# Side-chain replacements in a nanobody against an ImmA/IrrE family metallo-endopeptidase

The starting design was a 126-residue nanobody, modelled against a largely helical surface of the ImmA/IrrE family metallo-endopeptidase from Microbacterium resistens. All structures, and all gains, losses and neutral effects, were computed rather than measured.

Target: MLTHLISVAEDLGLSVVWRKRAKRGGFHEGSRTIRLNPDQSDRVTISVLTHEIAHAVFGDTYTPYGPARAKQERRADEWAALYLITPERYAAAEERRGVHAAALAFELGVTIELVEGFQRLLQRHGDVTYVSARMGAGQWRHRSGVA

Starting binder, numbered sequentially: QVQLVESGGGLVQAGGSLRLSCAVSGRLKIYKILGWFRQAPGKEREFVATIDILDGSLLYADSVKGRFTISRDTAKNMVFLQMNSLKIEDTALYYCAVSQGLFRVNNGWRLYNVYWGQGTQVTVSS

Predicted starting complex, target first:
């Protein structure tokens, strides 16, 4: 997985560097560089790398404006979630673990932020029948209030 | 950018076979799903078969299971649809597509960030 994601970054003209900072990773548009903290779990590394790749895919630029930054981050999490999580794997994970994001993140091998991004996508589209075909839509709908 | 060029469509008798090809170029690795969709005259576009680009898992529409086989030549950046035991109802314009995701919804499916080829016509005669 990591080798594949590094190749995706390279195909986009990005460099991946390993340097510890306060944040788990970052995307620097000007130098076209993704920075990752070393010595993180595979779950965190894969999720953060995919999230930073999403910024490059969308052409995101740095902004100190809170609402615009939050929108960039949500979109990046949603893109990364779609990249790493299939509906089938999610449905199986929900069947085993329920709908709690932390338990699903452990089961799916991703960060909580990516699970929450996936769940926002499901809520936005309003059709939980597919996700809950094996478990029943009511469990997910009761938790999220999906119409 | 990604580019998709379908070929291999044509006229075939019911019960016959046909193999569709799609040449893929550009930045395929940013997509999750690669596969085939079709649209019959007067009908909505429907899911046929897909490959997950990352893990290679396959998905087929119920109407084609056991008759159609999707495959990929990663070295040549090609995806194929082998169509066997063709039926008149398989007559449609067949599209190659890439997408960020495929979800089943109540009366169909939903694609995110989809890019379509131009399509290749398959006509099955009695």

In the binder's CDR1, Lys29 formed a salt bridge with target Asp11, Ile30 lay against target Leu12 and Val57, and Lys32 hydrogen-bonded to the backbone of target Tyr83. CDR2 Leu54 met the target's N-terminus. In CDR3, Gln100, Phe103 and Tyr112 gathered around target Leu82.

## p.Ile30Phe + p.Leu54Tyr

With p.Ile30Phe + p.Leu54Tyr, predicted binding went down sharply. Binder Ile30 had rested on target Leu12 and Val57, and binder Leu54 on target Met1 and His4. The candidate could not be placed reliably. Rings may have been too bulky for these sites, but neither replacement was isolated.

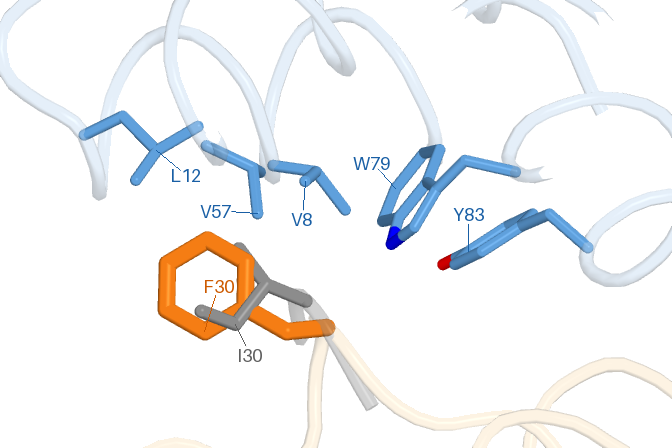
Binder p.Ile30Phe near target Leu12, Val57 and Tyr83, with the old side chain gray, the new one orange and target residues blue. Each close-up shows one of several predicted models, with close polar atoms joined by dashes; a bond that most other predictions lack is treated as absent in the text.

## p.Ile30Tyr

The modelled interaction with the p.Ile30Tyr variant suffered. The binder adopted a different pose, in which position 30 left target Leu12 and Val57 for Pro87, Leu122 and His125. The original aliphatic patch probably suited a compact hydrocarbon better than a large ring with a polar tip.

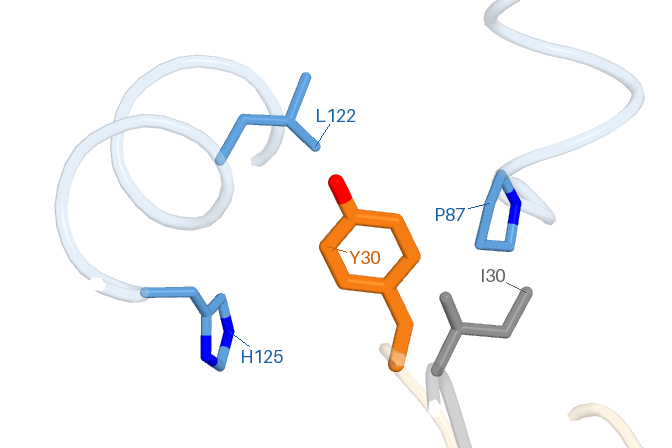
Binder p.Ile30Tyr beside target Pro87, Leu122 and His125, with the old binder laid onto the new pose.

## p.Tyr112Ala

The sequence containing p.Tyr112Ala was predicted to bind more tightly and became the incumbent. Alanine kept the contact with target Leu82, while the pose shifted and binder Phe103 and Val105 reached target Val128. Removing the ring may have let CDR3 settle against more nonpolar surface.

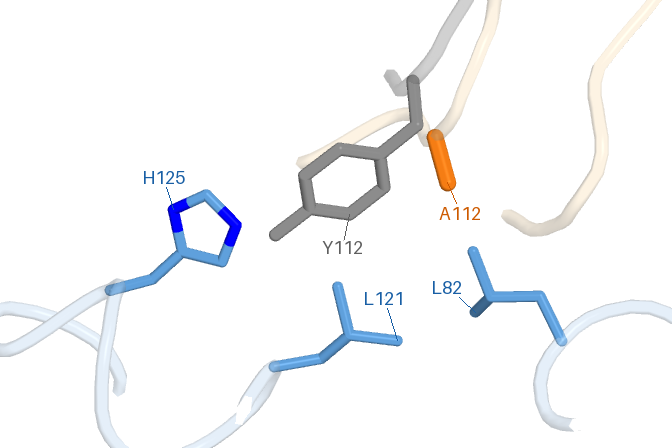
Binder p.Tyr112Ala with target Leu82, Leu121 and His125.

## p.Gln100Val + p.Val105Trp

Computed binding fell steeply with p.Gln100Val + p.Val105Trp. In the incumbent, binder Gln100 lay on target Trp79 and Leu82, and binder Val105 on target Val128. No dependable pose emerged for the candidate. Lost reach at position 100, crowding at 105, or both could have been responsible.

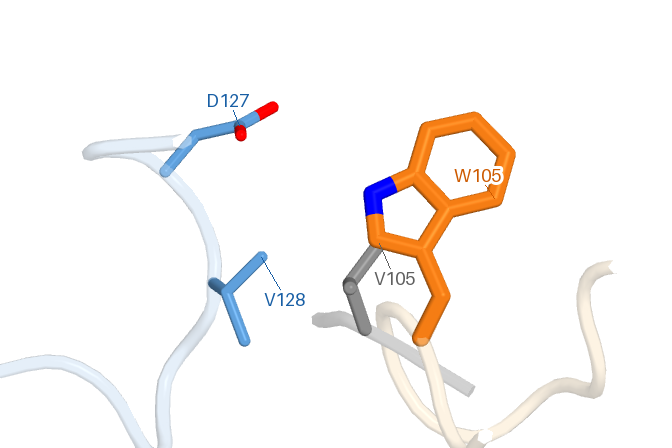
Binder p.Val105Trp near target Asp127 and Val128, with the variant laid onto the earlier pose.

## p.Lys32Arg

The predicted interaction benefited from p.Lys32Arg, which was carried forward. Arginine preserved the hydrogen bond to the backbone of target Tyr83, though not lysine's packing there. Binder Gln100 gained a hydrogen bond to target Trp79, and binder Arg104 met target Val131. Guanidinium is a good donor to backbone carbonyls, but the benefit may have been indirect.

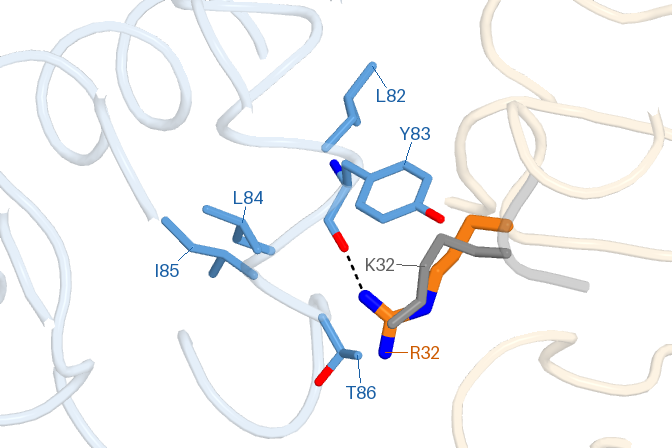
Binder p.Lys32Arg alongside target Leu82 through Thr86.

## p.Gly101Lys

The p.Gly101Lys sequence was expected to bind far more loosely. Binder Gly101 had made no persistent target contact, and the lysine variant lacked a trustworthy pose, so contacts offered no explanation. The loop may have needed glycine's small size or backbone freedom.

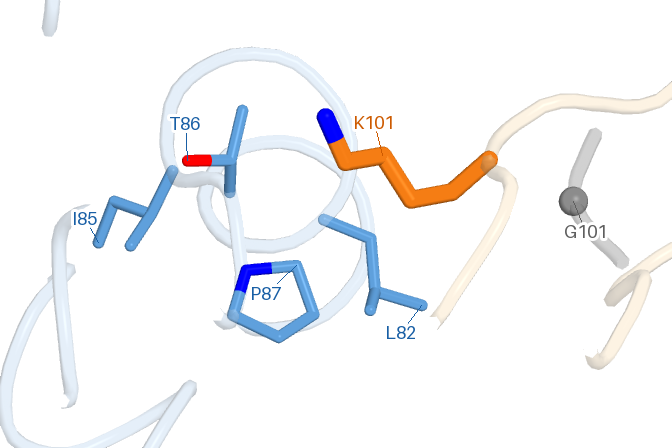
Binder p.Gly101Lys near target Leu82, Ile85, Thr86 and Pro87.

## p.Phe103Tyr + p.Arg104Leu

With p.Phe103Tyr + p.Arg104Leu, modelled binding dropped greatly. Binder Phe103 had contacted target Leu82, Pro87, Leu122 and Val128, whereas tyrosine met only His125 in a shifted pose. Binder position 104 lost its backbone hydrogen bond with target Thr129 and merely grazed Gly136. Burying a hydroxyl among nonpolar residues was a plausible cost, though inseparable from the loss of arginine.

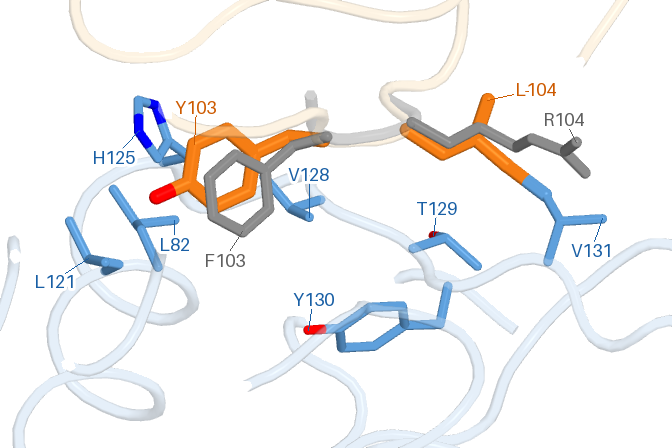
Binder p.Phe103Tyr + p.Arg104Leu with target Leu82, His125, Val128 and Thr129.

## p.Asn113Tyr + p.Val114Gly

The computed interaction improved with p.Asn113Tyr + p.Val114Gly, and both entered the incumbent. Binder Asn113 had only brushed target Leu82. Tyrosine lay against target Phe58, Arg75, Glu78, Trp79 and Leu82 and hydrogen-bonded to Glu78, suiting a site with both nonpolar and charged groups. Binder position 114 stayed out of steady contact, although glycine may have helped the ring into place. As the pose shifted, the salt bridge to target Asp11 passed from binder Lys29 to Arg27.

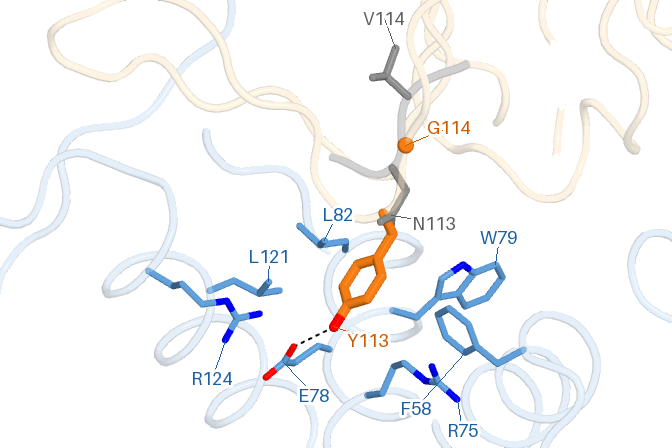
Binder p.Asn113Tyr + p.Val114Gly with target Phe58, Arg75, Glu78, Trp79 and Leu82.

## p.Arg32Lys + p.Leu59Ile

The sequence containing p.Arg32Lys + p.Leu59Ile was predicted to bind about as tightly as the incumbent, which was retained. Lysine kept the hydrogen bond to the backbone of target Tyr83 and added packing there, while binder position 59 lost contact with target Ala147. Either basic residue seemed workable here, unless the replacements offset each other.

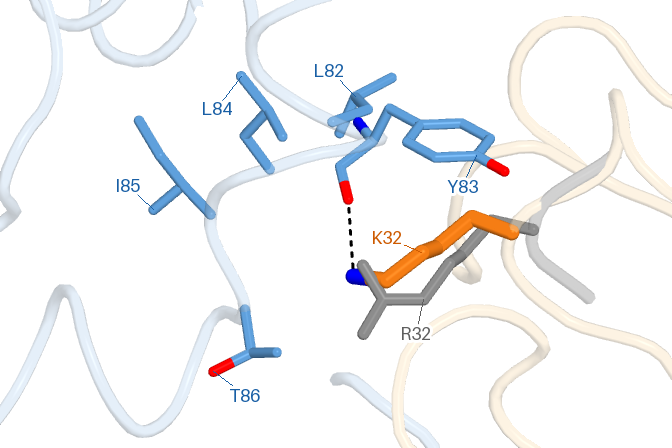
Binder p.Arg32Lys alongside target Leu82 through Thr86.

## p.Thr50Glu

Predicted binding went down with p.Thr50Glu. Binder Thr50 had scarcely reached target Val146, while glutamate hydrogen-bonded to target Ser132 and formed a salt bridge with Arg134. The pose moved, bringing framework residues into contact but separating binder Gln100 from target Trp79 and Leu82, and binder Phe103 from target His125. The new polar pairs apparently did not repay the lost CDR3 packing.

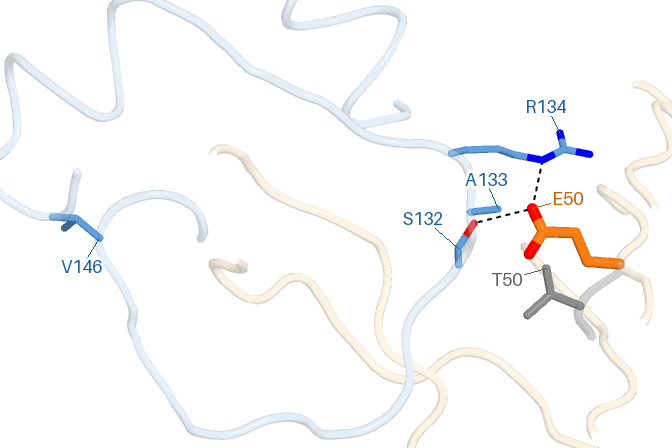
Binder p.Thr50Glu with target Ser132, Ala133, Arg134 and Val146.

## p.Trp109Tyr + p.Ala112Val

The modelled interaction benefited from p.Trp109Tyr + p.Ala112Val, and the pair was kept. Binder Ala112 had by then only skimmed target Leu82, whereas valine engaged both Leu82 and His125. Binder position 109 gave up target Ala147, and binder Phe103 gained target Pro87 and Phe118. Valine plausibly filled a small gap, but the smaller ring at 109 could also have contributed.

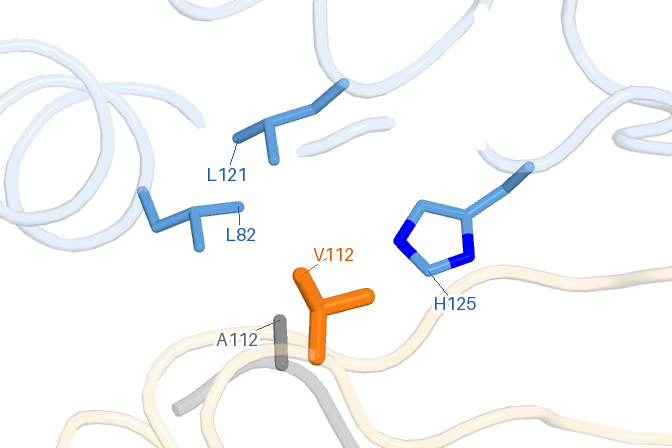
Binder p.Ala112Val with target Leu82, Leu121 and His125.

## p.Ile30Tyr + p.Val112Ile

The p.Ile30Tyr + p.Val112Ile sequence was computed to bind much more loosely. Binder Tyr30 retained target Leu12 but lost Val57, while binder Ile112 kept valine's partners. Binder Arg104 also lost a hydrogen bond to target Thr129. Tyrosine was the likelier cause, having been unfavorable alone, although extra bulk at 112 was not excluded.

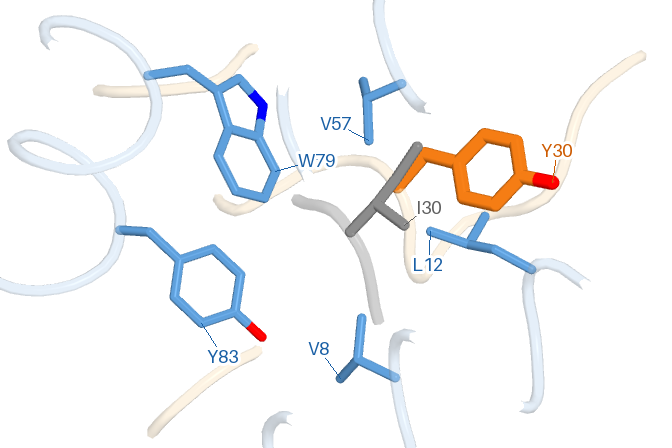
Binder p.Ile30Tyr near target Val8, Leu12, Val57 and Tyr83.

## p.Gly101Leu

With p.Gly101Leu, expected binding declined. Glycine had lightly touched target Leu82, and leucine settled onto Leu82 and Pro87. The pose shifted, however, and binder Phe103 lost target Leu82 while binder Arg32 lost its packing on target Tyr83. Together with the lysine result, this suggested that a side chain here disturbed its neighbors.

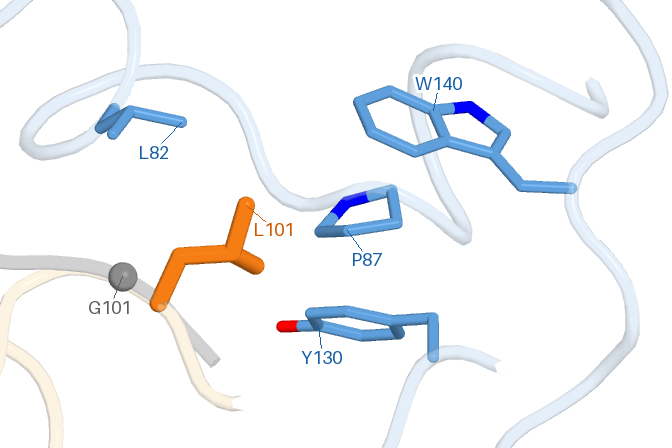
Binder p.Gly101Leu with target Leu82, Pro87, Tyr130 and Trp140.

## p.Arg32Leu + p.Phe103Tyr

The predicted interaction suffered severely with p.Arg32Leu + p.Phe103Tyr, and the pose was left uncertain. Leucine's side chain could not reproduce arginine's hydrogen bond to target Tyr83. Tyrosine added a hydroxyl to a ring that had sat among target Leu82, Phe118, Leu121 and Leu122. Either change could have explained the decline.

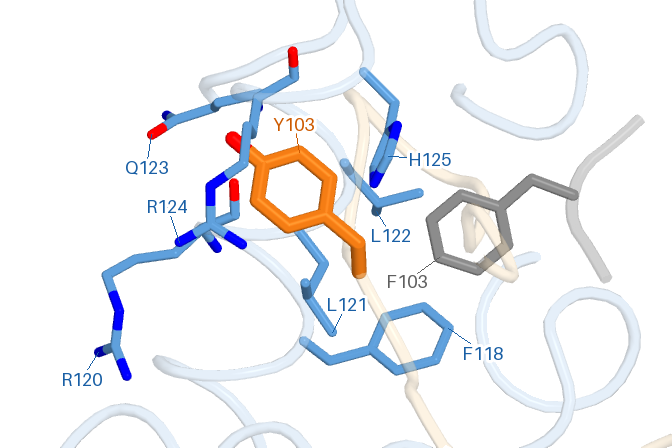
Binder p.Phe103Tyr near target Phe118, Leu121, Leu122 and His125, with the variant laid onto the earlier pose.

## p.Arg104Thr + p.Tyr113Gly

The sequence containing p.Arg104Thr + p.Tyr113Gly was modelled as binding more loosely. Binder Thr104 lost the backbone hydrogen bonding with target Thr129 and just grazed Asp127. Binder Gly113 gave up the ring's packing and its hydrogen bond to target Glu78. Both sites lost contacts, so the cost could not be apportioned.

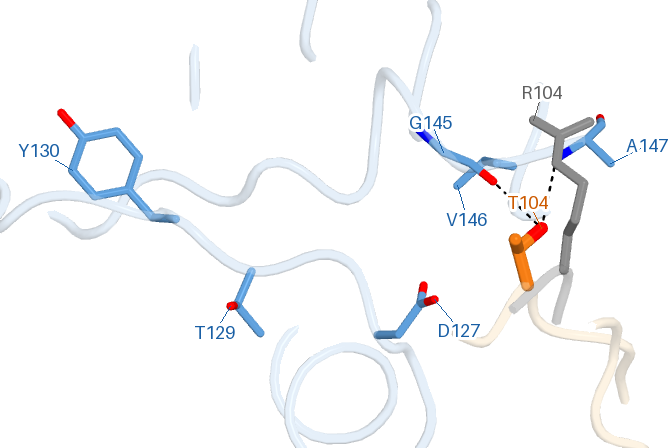
Binder p.Arg104Thr with target Asp127, Thr129 and Tyr130.

## p.Leu102Val + p.Val112Phe

Computed binding decreased with p.Leu102Val + p.Val112Phe. Binder position 102 exchanged a marginal contact with target Pro87 for packing and a backbone hydrogen bond with Val131. Binder Phe112 added target Leu121, but binder Phe103 lost target Pro87, Phe118 and Leu121. The rings may have competed for space, consistent with the earlier benefit of removing Tyr112, though neither replacement was tested alone.

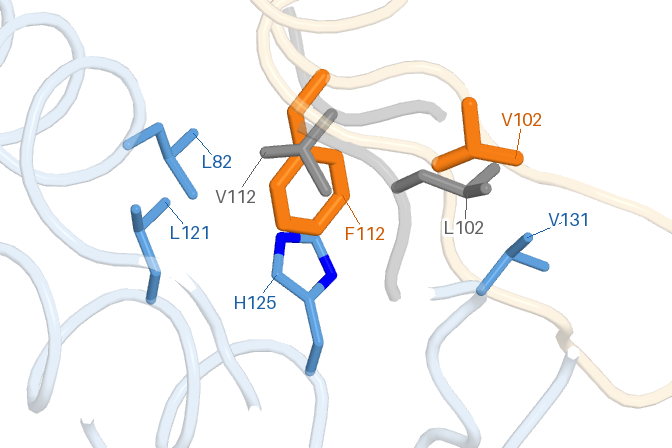
Binder p.Leu102Val + p.Val112Phe with target Leu82, Leu121, His125 and Val131.

## p.Tyr31Asn

The modelled interaction with the p.Tyr31Asn variant suffered greatly. Both side chains only brushed target Tyr83, so local contacts did not explain the result. Farther away, binder Phe103 lost target Val128, and binder Arg104 lost its hydrogen bonding to target Thr129. The ring may have supported the binder's own loop structure.

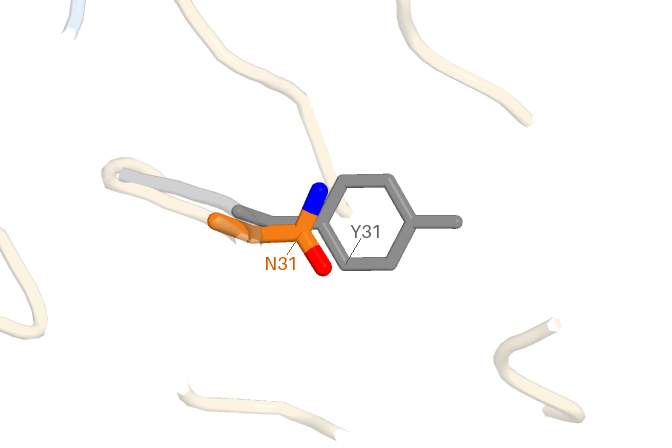
Binder p.Tyr31Asn, with no target residue close enough to be drawn.

## The final design

The best design carried p.Lys32Arg + p.Trp109Tyr + p.Tyr112Val + p.Asn113Tyr + p.Val114Gly. It was predicted to bind far better than the starting design, with a confidently modelled interface.

Final binder: QVQLVESGGGLVQAGGSLRLSCAVSGRLKIYRILGWFRQAPGKEREFVATIDILDGSLLYADSVKGRFTISRDTAKNMVFLQMNSLKIEDTALYYCAVSQGLFRVNNGYRLVYGYWGQGTQVTVSS

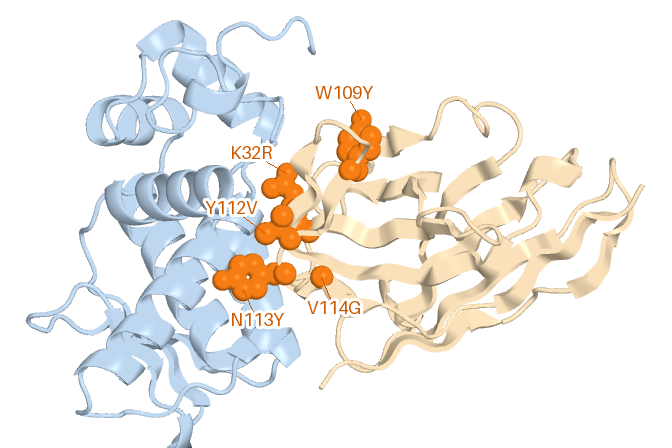
The final complex, with the target pale blue, the binder pale orange and side chains that differ from the start as orange spheres.

## What the target wants from a binder

The predictions favored a nonpolar CDR3 core around target Leu82. Binder Phe103 occupied the patch extending to target Phe118, Leu122 and Val128, and a small residue at binder position 112, valine in the best design, appeared to leave it room. Binder Tyr113, introduced with Gly114, supplied both a ring and a hydrogen bond to target Glu78, while the backbone of binder Arg104 paired with target Thr129.

In CDR1, they favored a compact aliphatic residue at 30 against target Leu12 and Val57, tyrosine at binder position 31 despite its slight contact, and a basic hydrogen-bond donor at 32 facing the backbone of target Tyr83.

They disfavored aromatic rings at binder positions 30 and 112, long or bulky side chains in place of Gly101, and glutamate at 50. Tyrosine at 103 also fared poorly, though it was only tried in pairs. New contacts were generally not favored when they came at substantial cost to the existing CDR3 packing.